# A nanobody interface with bacterial DNA polymerase subunit beta

The target was DNA polymerase subunit beta, from bacteria.

Target sequence: MTAAASVTKFGLPADVVMRLCAVFAGWPEITGVLLYGSRAKGTWRKASDIDLCLQADTLGVRDLLRIEGEIDDLLLPWKVDLSLWHQIEEEDLRGHIRRVAVELCPSDILAG

Starting nanobody, numbered sequentially along the chain: EVQLVESGGGLVQAGGSLRLSCVASGIISKNGLMAWYRQPPGNERDWVATILRSYTESADSVKGRFTVSRDNAKNTLYLQMNSLEPEDTATYYCWDLRNKIWGQGTLVTVSS

Structure prediction before any mutation:
């Protein structure tokens, strides 16, 4: 039942992906939005989190909190776990992201 | 305040074409997310198509037949509908993410 007609290969409705990308498009410092975790591996379930890593070398934790607030305003039914690539120090996580991550947002959306 | 007004709906034969317009009476972001949804009689509102910057995405059920576009000089979002089928019969709504507002809708009826 579903979502197959409107769902991207990450198990997310295309309109939801577009709404997320609209948030990131408002931040010129973001040069990439990397999806990882179960949705990037194809092992997702309907309730799975959306694990995102931002390529945004000049942003810090206060900026991340502001972006999280903008995502919260979308009122999505999934938890969005948001991080900054340059702040991830745990090598197992960095390795996982390198192996599985895919771009969530088309590059022409992020061009400011 | 911003209001969205849809127009261009009507009765059309299957195989025909219509162009819907959504005029904004106020300031909208020319790069922001706007979308078309539709509500078939007795059913829930379904996503049809979205535009963000110049990038567009459409539901699989209308892909290749419907094209979303906008004219920033006229503050107008368009939906070009070709090869209309009776299942396209619905009230069509324009939506703006920035202001989180809907238009009043325009009825499209496709007869066989």
């Amino acid at each position: 039942m579903t979502a197959a007609a409107s769902v991207t290969k990450f198990g997310l409705p295309a309109d939801v992906v577009m709404r997320l990308c609209a948030v990131f498009a408002g931040w010129p410092e973001i040069t990439g939005v990397l999806l990882y975790g179960s949705r990037a591996k194809g092992t997702w379930r309907k309730a799975s989190d959306i694990d995102l890593c931002l390529q945004a070398d000049t942003l810090g934790v206060r900026d991340l909190l502001r972006i999280e607030g903008e995502i919260d305003d979308l009122l999505l039914p999934w938890k969005v776990d948001l991080s900054l690539w340059h702040q991830i120090e745990e090598e197992d996580l960095r390795g996982h992201i390198r192996r599985v991550a895919v771009e969530l947002c088309p590059s022409d959306i992020l061009a400011g | 305040e911003v209001q969205l007004v849809e127009s261009g709906g009507g009765l059309v034969q299957a195989g025909g074409s219509l162009r819907l317009s959504c005029v904004a009476s106020g300031i909208i972001s020319k790069n922001g997310l706007m979308a078309w949804y539709r509500q078939p009689p007795g059913n829930e509102r379904d996503w049809v198509a979205t535009i963000l910057r110049s990038y567009t995405e459409s539901a699989d059920s209308v892909k290749g037949r419907f094209t979303v576009s906008r004219d920033n000089a006229k503050n107008t979002l368009y939906l070009q509908m070709n090869s209309l089928e009776p299942e396209d019969t619905a009230t069509y709504y324009c939506w703006d993410l920035r202001n989180k507002i809907w238009g009043q809708g325009t009825l499209v009826t496709v007869s066989s």

None of these binders was made or assayed; all structures and binding effects are computed predictions.

## CDR2 and the target's C-terminal region

The first variant, R53K, changed a CDR2 arginine that lay against target Ile109 and hydrogen-bonded to the backbones of Ala25 and Ile109. Predicted affinity increased, and the variant became the incumbent, the best design so far and the base for further changes. Lys53 kept the contact and hydrogen bond with Ile109 but lost the bond to Ala25. The positive charge was preserved, and the contacts alone did not explain the gain.

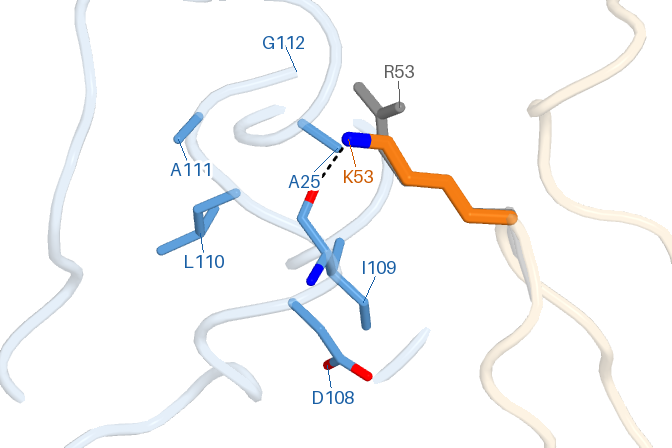
R53K near target Ala25 and Asp108 through Gly112, with the old side chain gray, the new one orange and target residues blue. Each close-up shows one of several predicted models, with close polar atoms joined by dashes; some don't hold up in repeat predictions, and the text doesn't count them.

Y55H replaced a CDR2 tyrosine that rested against target Met18, Pro106 and Ile109. This variant was predicted to bind better and took over as the incumbent. His55 retained those neighbors and added a hydrogen bond to target Asp108. Its smaller ring probably offered a hydrogen-bond donor near the carboxylate while still covering the nonpolar surface.

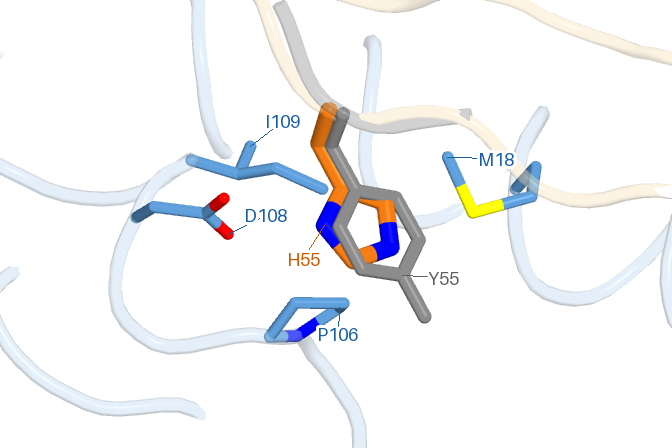
Y55H with target Met18, Pro106, Asp108 and Ile109.

L52K put a charge in place of a CDR2 leucine that touched Met18, Cys21, Ala22 and Ile109, all in target helices. Predicted affinity decreased, so Leu52 stayed. The nanobody adopted a different pose, in which Lys52 met target Val61 and Leu64, formed a salt bridge with Asp81 and hydrogen-bonded to the Leu82 backbone. The relocation suggested that the original nonpolar patch was a poor home for a charged group.

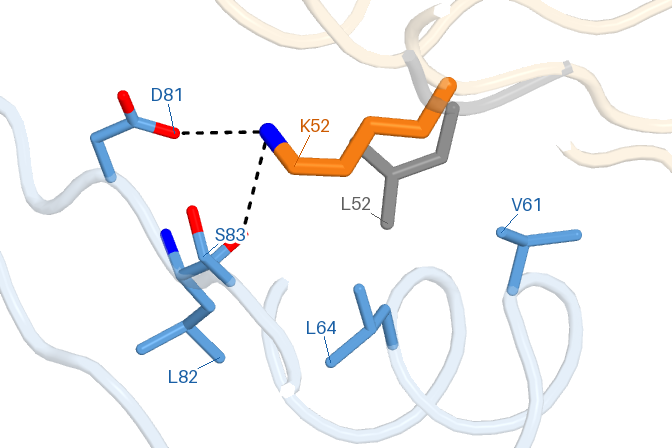
L52K near target Val61, Leu64, Asp81 and Leu82, with the old binder laid onto the new pose.

H55M+W95D exchanged both the histidine bonded to target Asp108 and a CDR3 tryptophan lying against target Arg19. The pair was predicted to bind far worse and was dropped. No reliable bound arrangement emerged. Aspartate could in principle pair with arginine, but it lacks tryptophan's broad face, and methionine lacks histidine's donor. Either loss might have contributed.

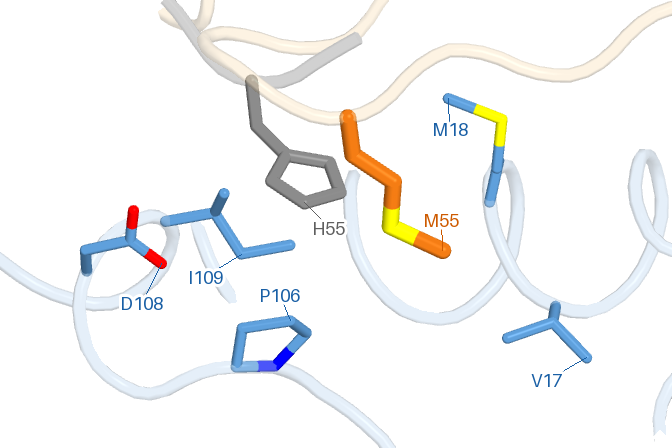
The H55M change with target Val17, Met18, Pro106, Asp108 and Ile109.

## The loops around target Ala22 and Ile109

In CDR1, L33I altered a leucine in contact with target Met18, Arg19 and Ala22. Predicted affinity decreased sharply, and the incumbent stood. The variant could not be placed on the target with confidence. Isoleucine matches leucine in size and nonpolar character but branches closer to the backbone, so this position probably depended on exact shape.

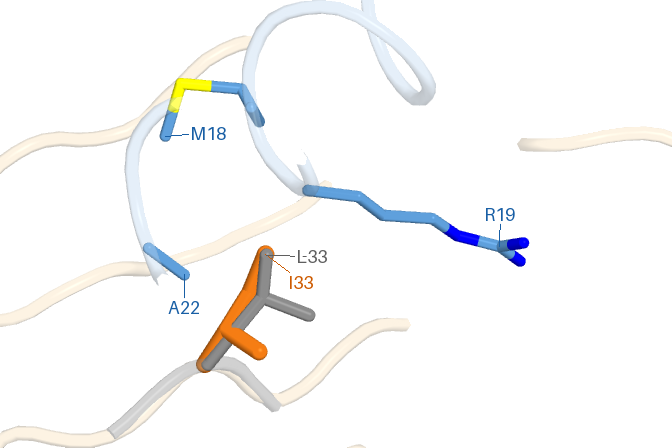
L33I beside target Met18, Arg19 and Ala22.

L52M+K100Y changed the leucine on the target's Met18, Cys21, Ala22 and Ile109 patch, along with a CDR3 lysine that grazed target Asp73. The combination was predicted to bind far worse, and neither change was kept. Met52 touched Ala22, Ala25 and Ile109 but no longer Met18 or Cys21, while Tyr100 hydrogen-bonded to the Asp73 backbone. Poorer filling of the patch was a plausible cause, although neither change was tried alone.

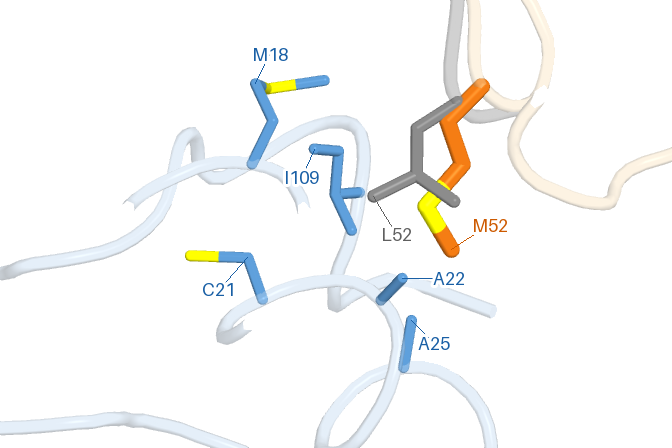
The L52M change among target Met18, Cys21, Ala22, Ala25 and Ile109.

K53E reversed the charge of the lysine that touched target Ile109 and bonded to its backbone. A large decrease in predicted affinity followed, and Lys53 was retained. The modelled complex was too uncertain to show new contacts. Arginine and lysine can both donate hydrogen bonds to backbone carbonyls, whereas glutamate cannot, and it may also have been repelled by target Asp108 nearby.

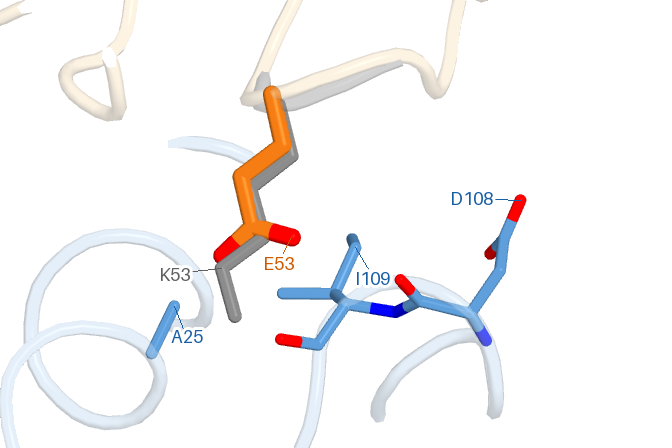
K53E laid onto the earlier design's pose, near target Ala25, Asp108 and Ile109.

## CDR3 near target Arg19 and Leu74

L97E+N99S replaced a CDR3 leucine that touched target Leu74 and an asparagine with no lasting target contact. The variant was predicted to bind better, and both changes entered the incumbent. Glu97 lay against target Arg19 and formed a salt bridge with it, while the binder's framework Tyr37 lost its hydrogen bond to that arginine. Ser99 had no steady partner either. The new charge pair was the likeliest source of the gain, but its effect was not separated from that of N99S.

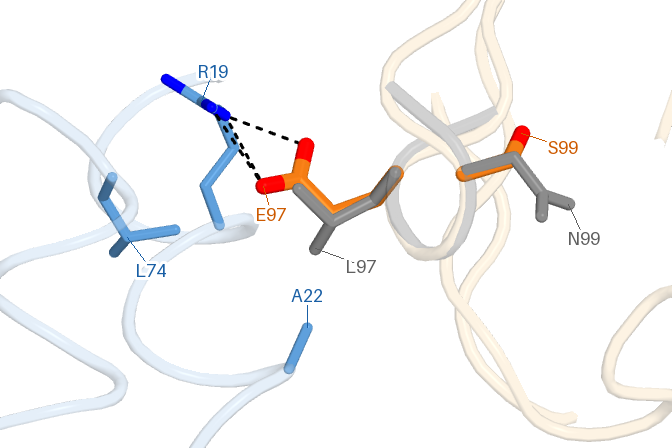
L97E+N99S with target Arg19, Ala22 and Leu74.

## The side chains surrounding target Met18

L33F introduced an aromatic ring where the CDR1 leucine met target Met18, Arg19 and Ala22. It was predicted to bind far worse and was set aside. Phe33 reached the same residues, but binder Thr50 lost contact with Met18. The larger ring may have disturbed the fit around that methionine, consistent with the sensitivity to shape suggested by L33I.

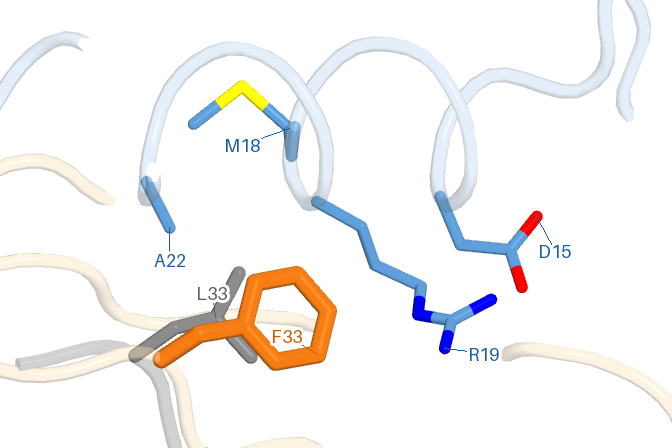
L33F with target Asp15, Met18, Arg19 and Ala22.

E57L removed the charge from a CDR2 residue resting against target Met18. Predicted affinity was essentially unchanged, and the incumbent kept Glu57. Leu57 also touched Met18. The contact probably needed only the carbon portion of a side chain, which both residues could supply.

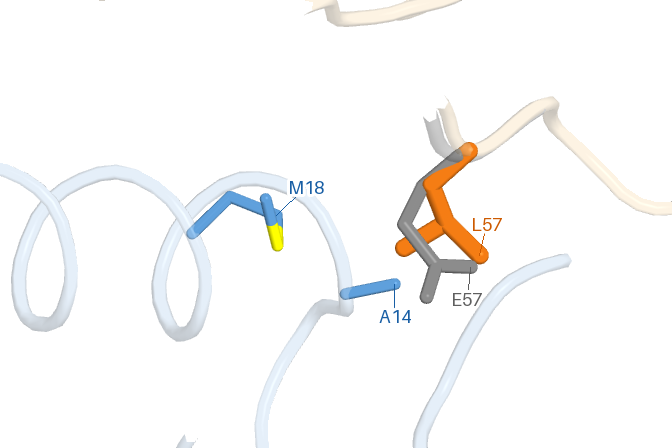
E57L beside target Ala14 and Met18.

L52S substituted a small polar residue for the leucine spanning target Met18, Cys21, Ala22 and Ile109. Predicted affinity decreased greatly, leaving the incumbent in place. Ser52 only brushed Met18 and Ile109, and binder Tyr37 lost its hydrogen bond to target Asp15. Serine seemed too short to cover the patch, and the disturbance apparently extended to the framework.

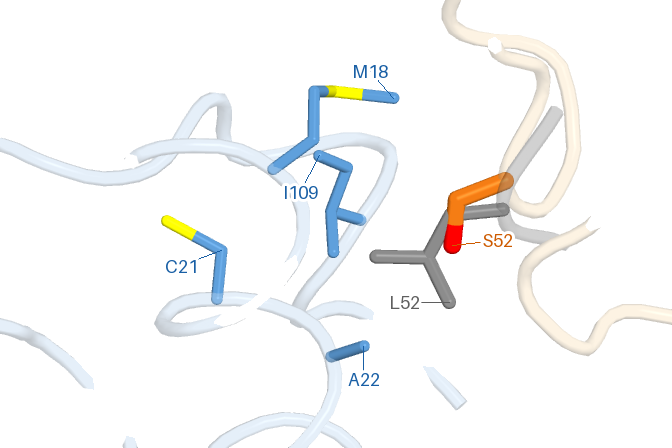
L52S with target Met18, Cys21, Ala22 and Ile109.

T50F enlarged the CDR2 threonine that touched target Met18. The variant was predicted to bind much worse, so Thr50 remained. Phe50 still contacted Met18, but the binder's His55 and Glu57 no longer did. The ring likely crowded its neighbors away from a side chain that the compact threonine had allowed them to share.

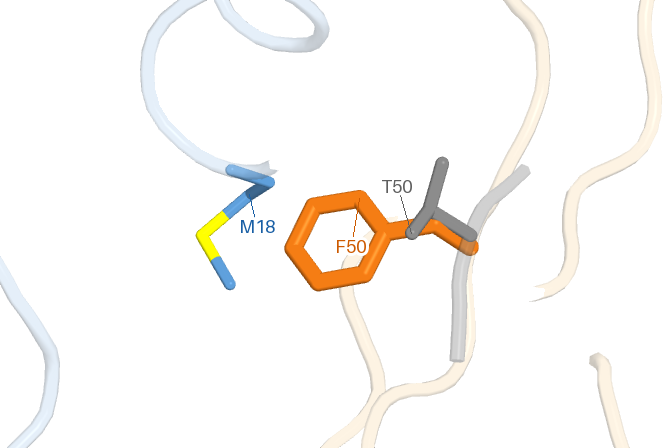
T50F next to target Met18.

H55E placed an acid where histidine had touched target Met18, Pro106 and Ile109 and bonded to Asp108. Predicted affinity decreased steeply, and the change was discarded. Glu55 stayed against Pro106, Asp108 and Ile109 but left Met18, and its negative charge sat close to that of Asp108. Elsewhere, binder Lys53 gained a hydrogen bond to the target's Ala111 backbone, binder Asp60 gained one to target Ser6, and binder Glu57 reached target Ala14. However, binder Tyr37 lost its bond to target Asp15, and binder Leu52 parted from Met18. Trading a hydrogen bond for charge repulsion probably shifted the interface at a cost the new contacts could not repay.

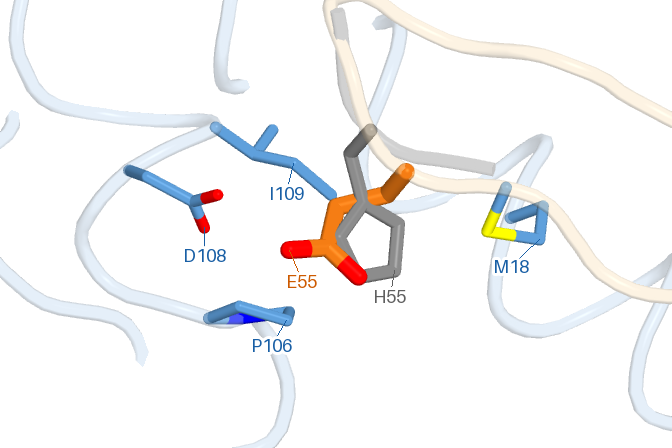
H55E with target Met18, Pro106, Asp108 and Ile109.

## CDR2 and CDR3 across the helical face

L52Y+E97Y put tyrosines in place of the leucine between target Met18 and Ile109 and the glutamate paired with target Arg19. This variant was predicted to bind far worse and was not adopted. It had no dependable position on the target. Tyr52 may have been too bulky for the patch, and Tyr97 could not form a salt bridge, but their separate effects were unknown.

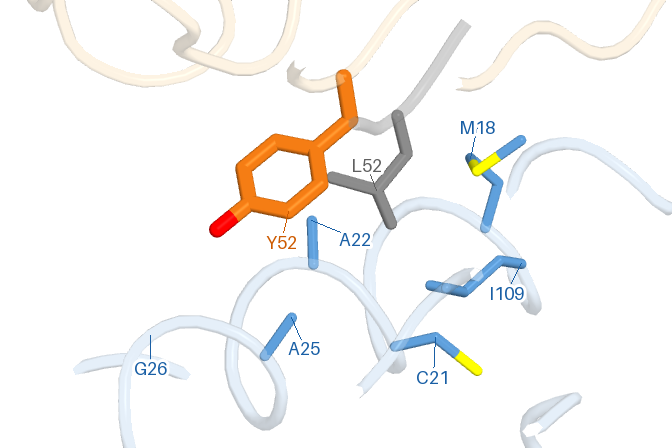
The L52Y change among target Met18, Cys21, Ala22, Ala25, Gly26 and Ile109.

H55M, now on its own, replaced the histidine that bonded to target Asp108 and touched Met18, Pro106 and Ile109. The decrease in predicted affinity was large, and His55 stayed. Met55 kept the nonpolar contacts but not the one with Asp108, which accepted a hydrogen bond from binder Ser54 instead. As with H55E, binder Glu57 reached target Ala14, while the binder's Tyr37 lost its bond to Asp15 and its Leu52 lost Met18. Histidine's combination of ring and donor therefore seemed to help seat the wider interface. This change could have accounted for the earlier H55M+W95D result, leaving the effect of W95D unresolved.

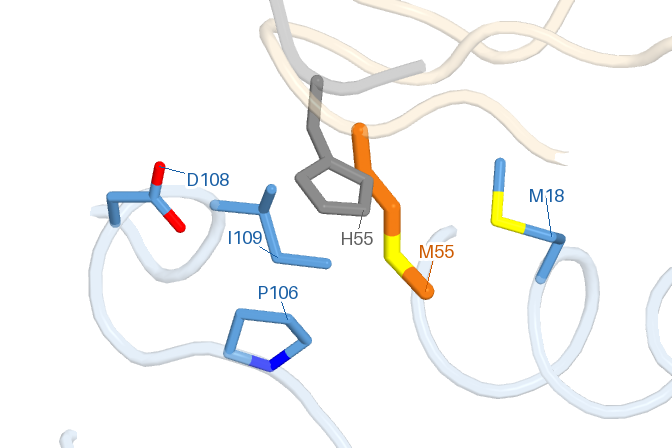
H55M beside target Met18, Pro106, Asp108 and Ile109.

T50Y+E97K changed the threonine against target Met18 and the glutamate salt-bridged to target Arg19. The result was predicted to bind much worse, and the incumbent held. No trustworthy complex was obtained. Tyr50 might have caused the crowding inferred for Phe50, and Lys97 would have faced a like charge in Arg19, though neither could be singled out.

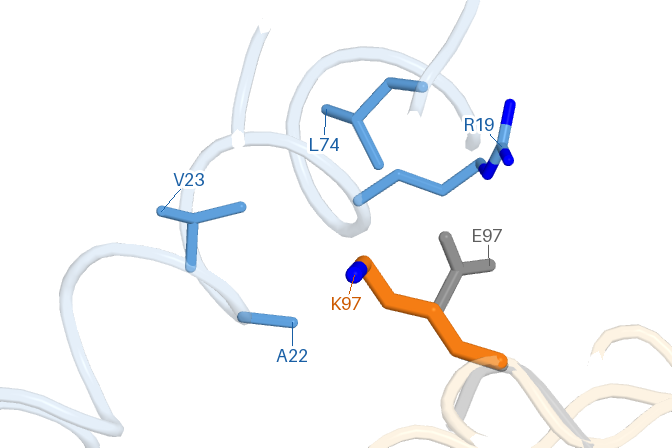
The E97K change laid onto the earlier design's pose, near target Arg19, Ala22, Val23 and Leu74.

L52T set a shorter, hydroxyl-bearing side chain where leucine contacted target Met18, Cys21, Ala22 and Ile109. Predicted affinity decreased sharply, and the leucine was kept. Thr52 reached only Ile109, and neighboring binder Lys53 lost both its contact and its backbone hydrogen bond with that residue. Leucine's reach probably served both to cover the patch and to hold the adjoining loop in position.

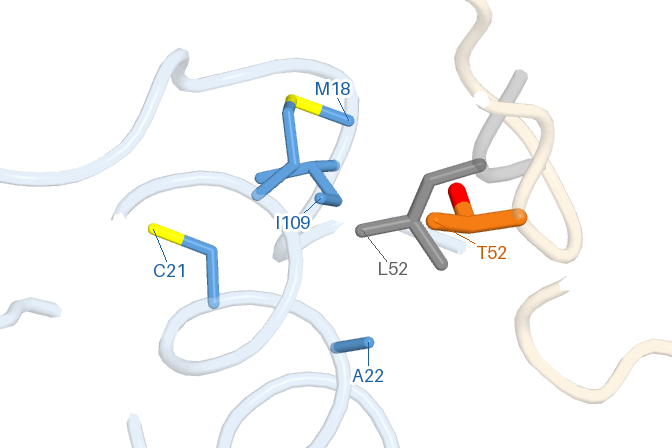
L52T with target Met18, Cys21, Ala22 and Ile109.

L52R offered a long, positively charged side chain to the same nonpolar target residues. It was predicted to bind far worse and was rejected. Where the variant would sit remained uncertain. As with lysine, burying a charge without an acidic partner was likely unfavorable, and arginine's bulk may have added to the cost.

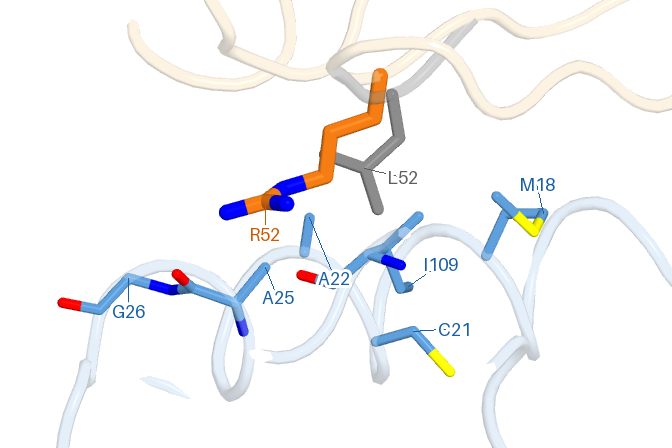
L52R laid onto the earlier design's pose, near target Met18, Cys21, Ala22, Ala25, Gly26 and Ile109.

K100N shortened and neutralized the CDR3 lysine, which in the incumbent made only glancing contact with target Arg19 and Asp73. Predicted affinity decreased, so Lys100 remained. Asn100 had no persistent contact with the target, and binder Glu97 lost its contact and salt bridge with Arg19. The lysine may have acted indirectly, helping to orient CDR3 for that charge pair.

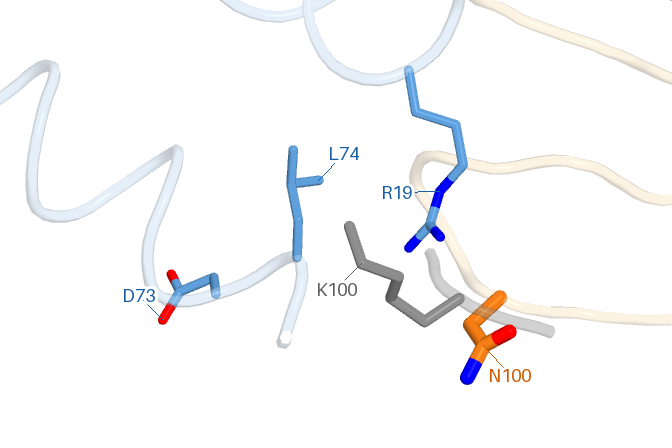
K100N with target Arg19, Asp73 and Leu74.

## The interface as a whole

The best design carried R53K+Y55H+L97E+N99S. It was predicted to bind far better than the starting nanobody, and its interface was modelled with confidence.

Final sequence: EVQLVESGGGLVQAGGSLRLSCVASGIISKNGLMAWYRQPPGNERDWVATILKSHTESADSVKGRFTVSRDNAKNTLYLQMNSLEPEDTATYYCWDERSKIWGQGTLVTVSS

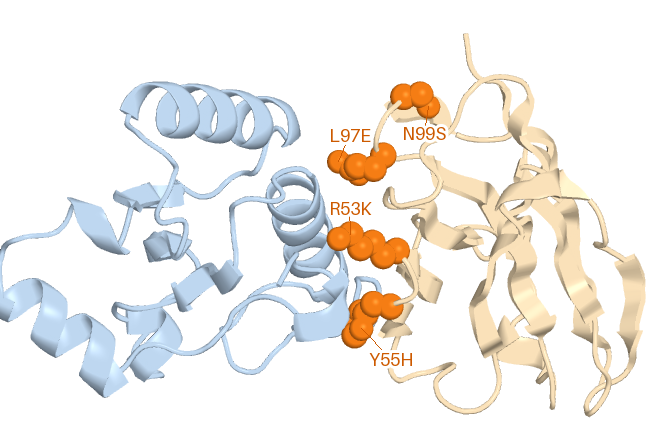
The whole final complex, with the target pale blue, the binder pale orange and the side chains that differ from the start as orange spheres.

The predictions favored a closely fitted nonpolar center around target Met18. Binder Leu52 joined Met18, Cys21 and Ala22 to Ile109, and every variant that replaced it was predicted to bind worse. Binder position 33 likewise favored leucine over isoleucine or phenylalanine, and position 50 favored compact threonine over an aromatic ring. Position 57 accepted glutamate or leucine about equally.

Around that center, the predictions favored matched polar partners: lysine at binder position 53 for the target's Ile109 backbone, histidine at 55 for target Asp108, and probably glutamate at 97 for target Arg19, with binder Lys100 in support. In the framework, Tyr37 bonded to target Asp15, Trp47 lay against target Ala14 and Asp15, and Asp60 made a backbone hydrogen bond with target Ser6, although none of these positions was varied.

The changes to avoid, according to the predictions, were small polar or charged residues at binder position 52, added bulk at 33 or 50, altered branching at 33, methionine at 55, and acids at 53 or 55 near target Asp108.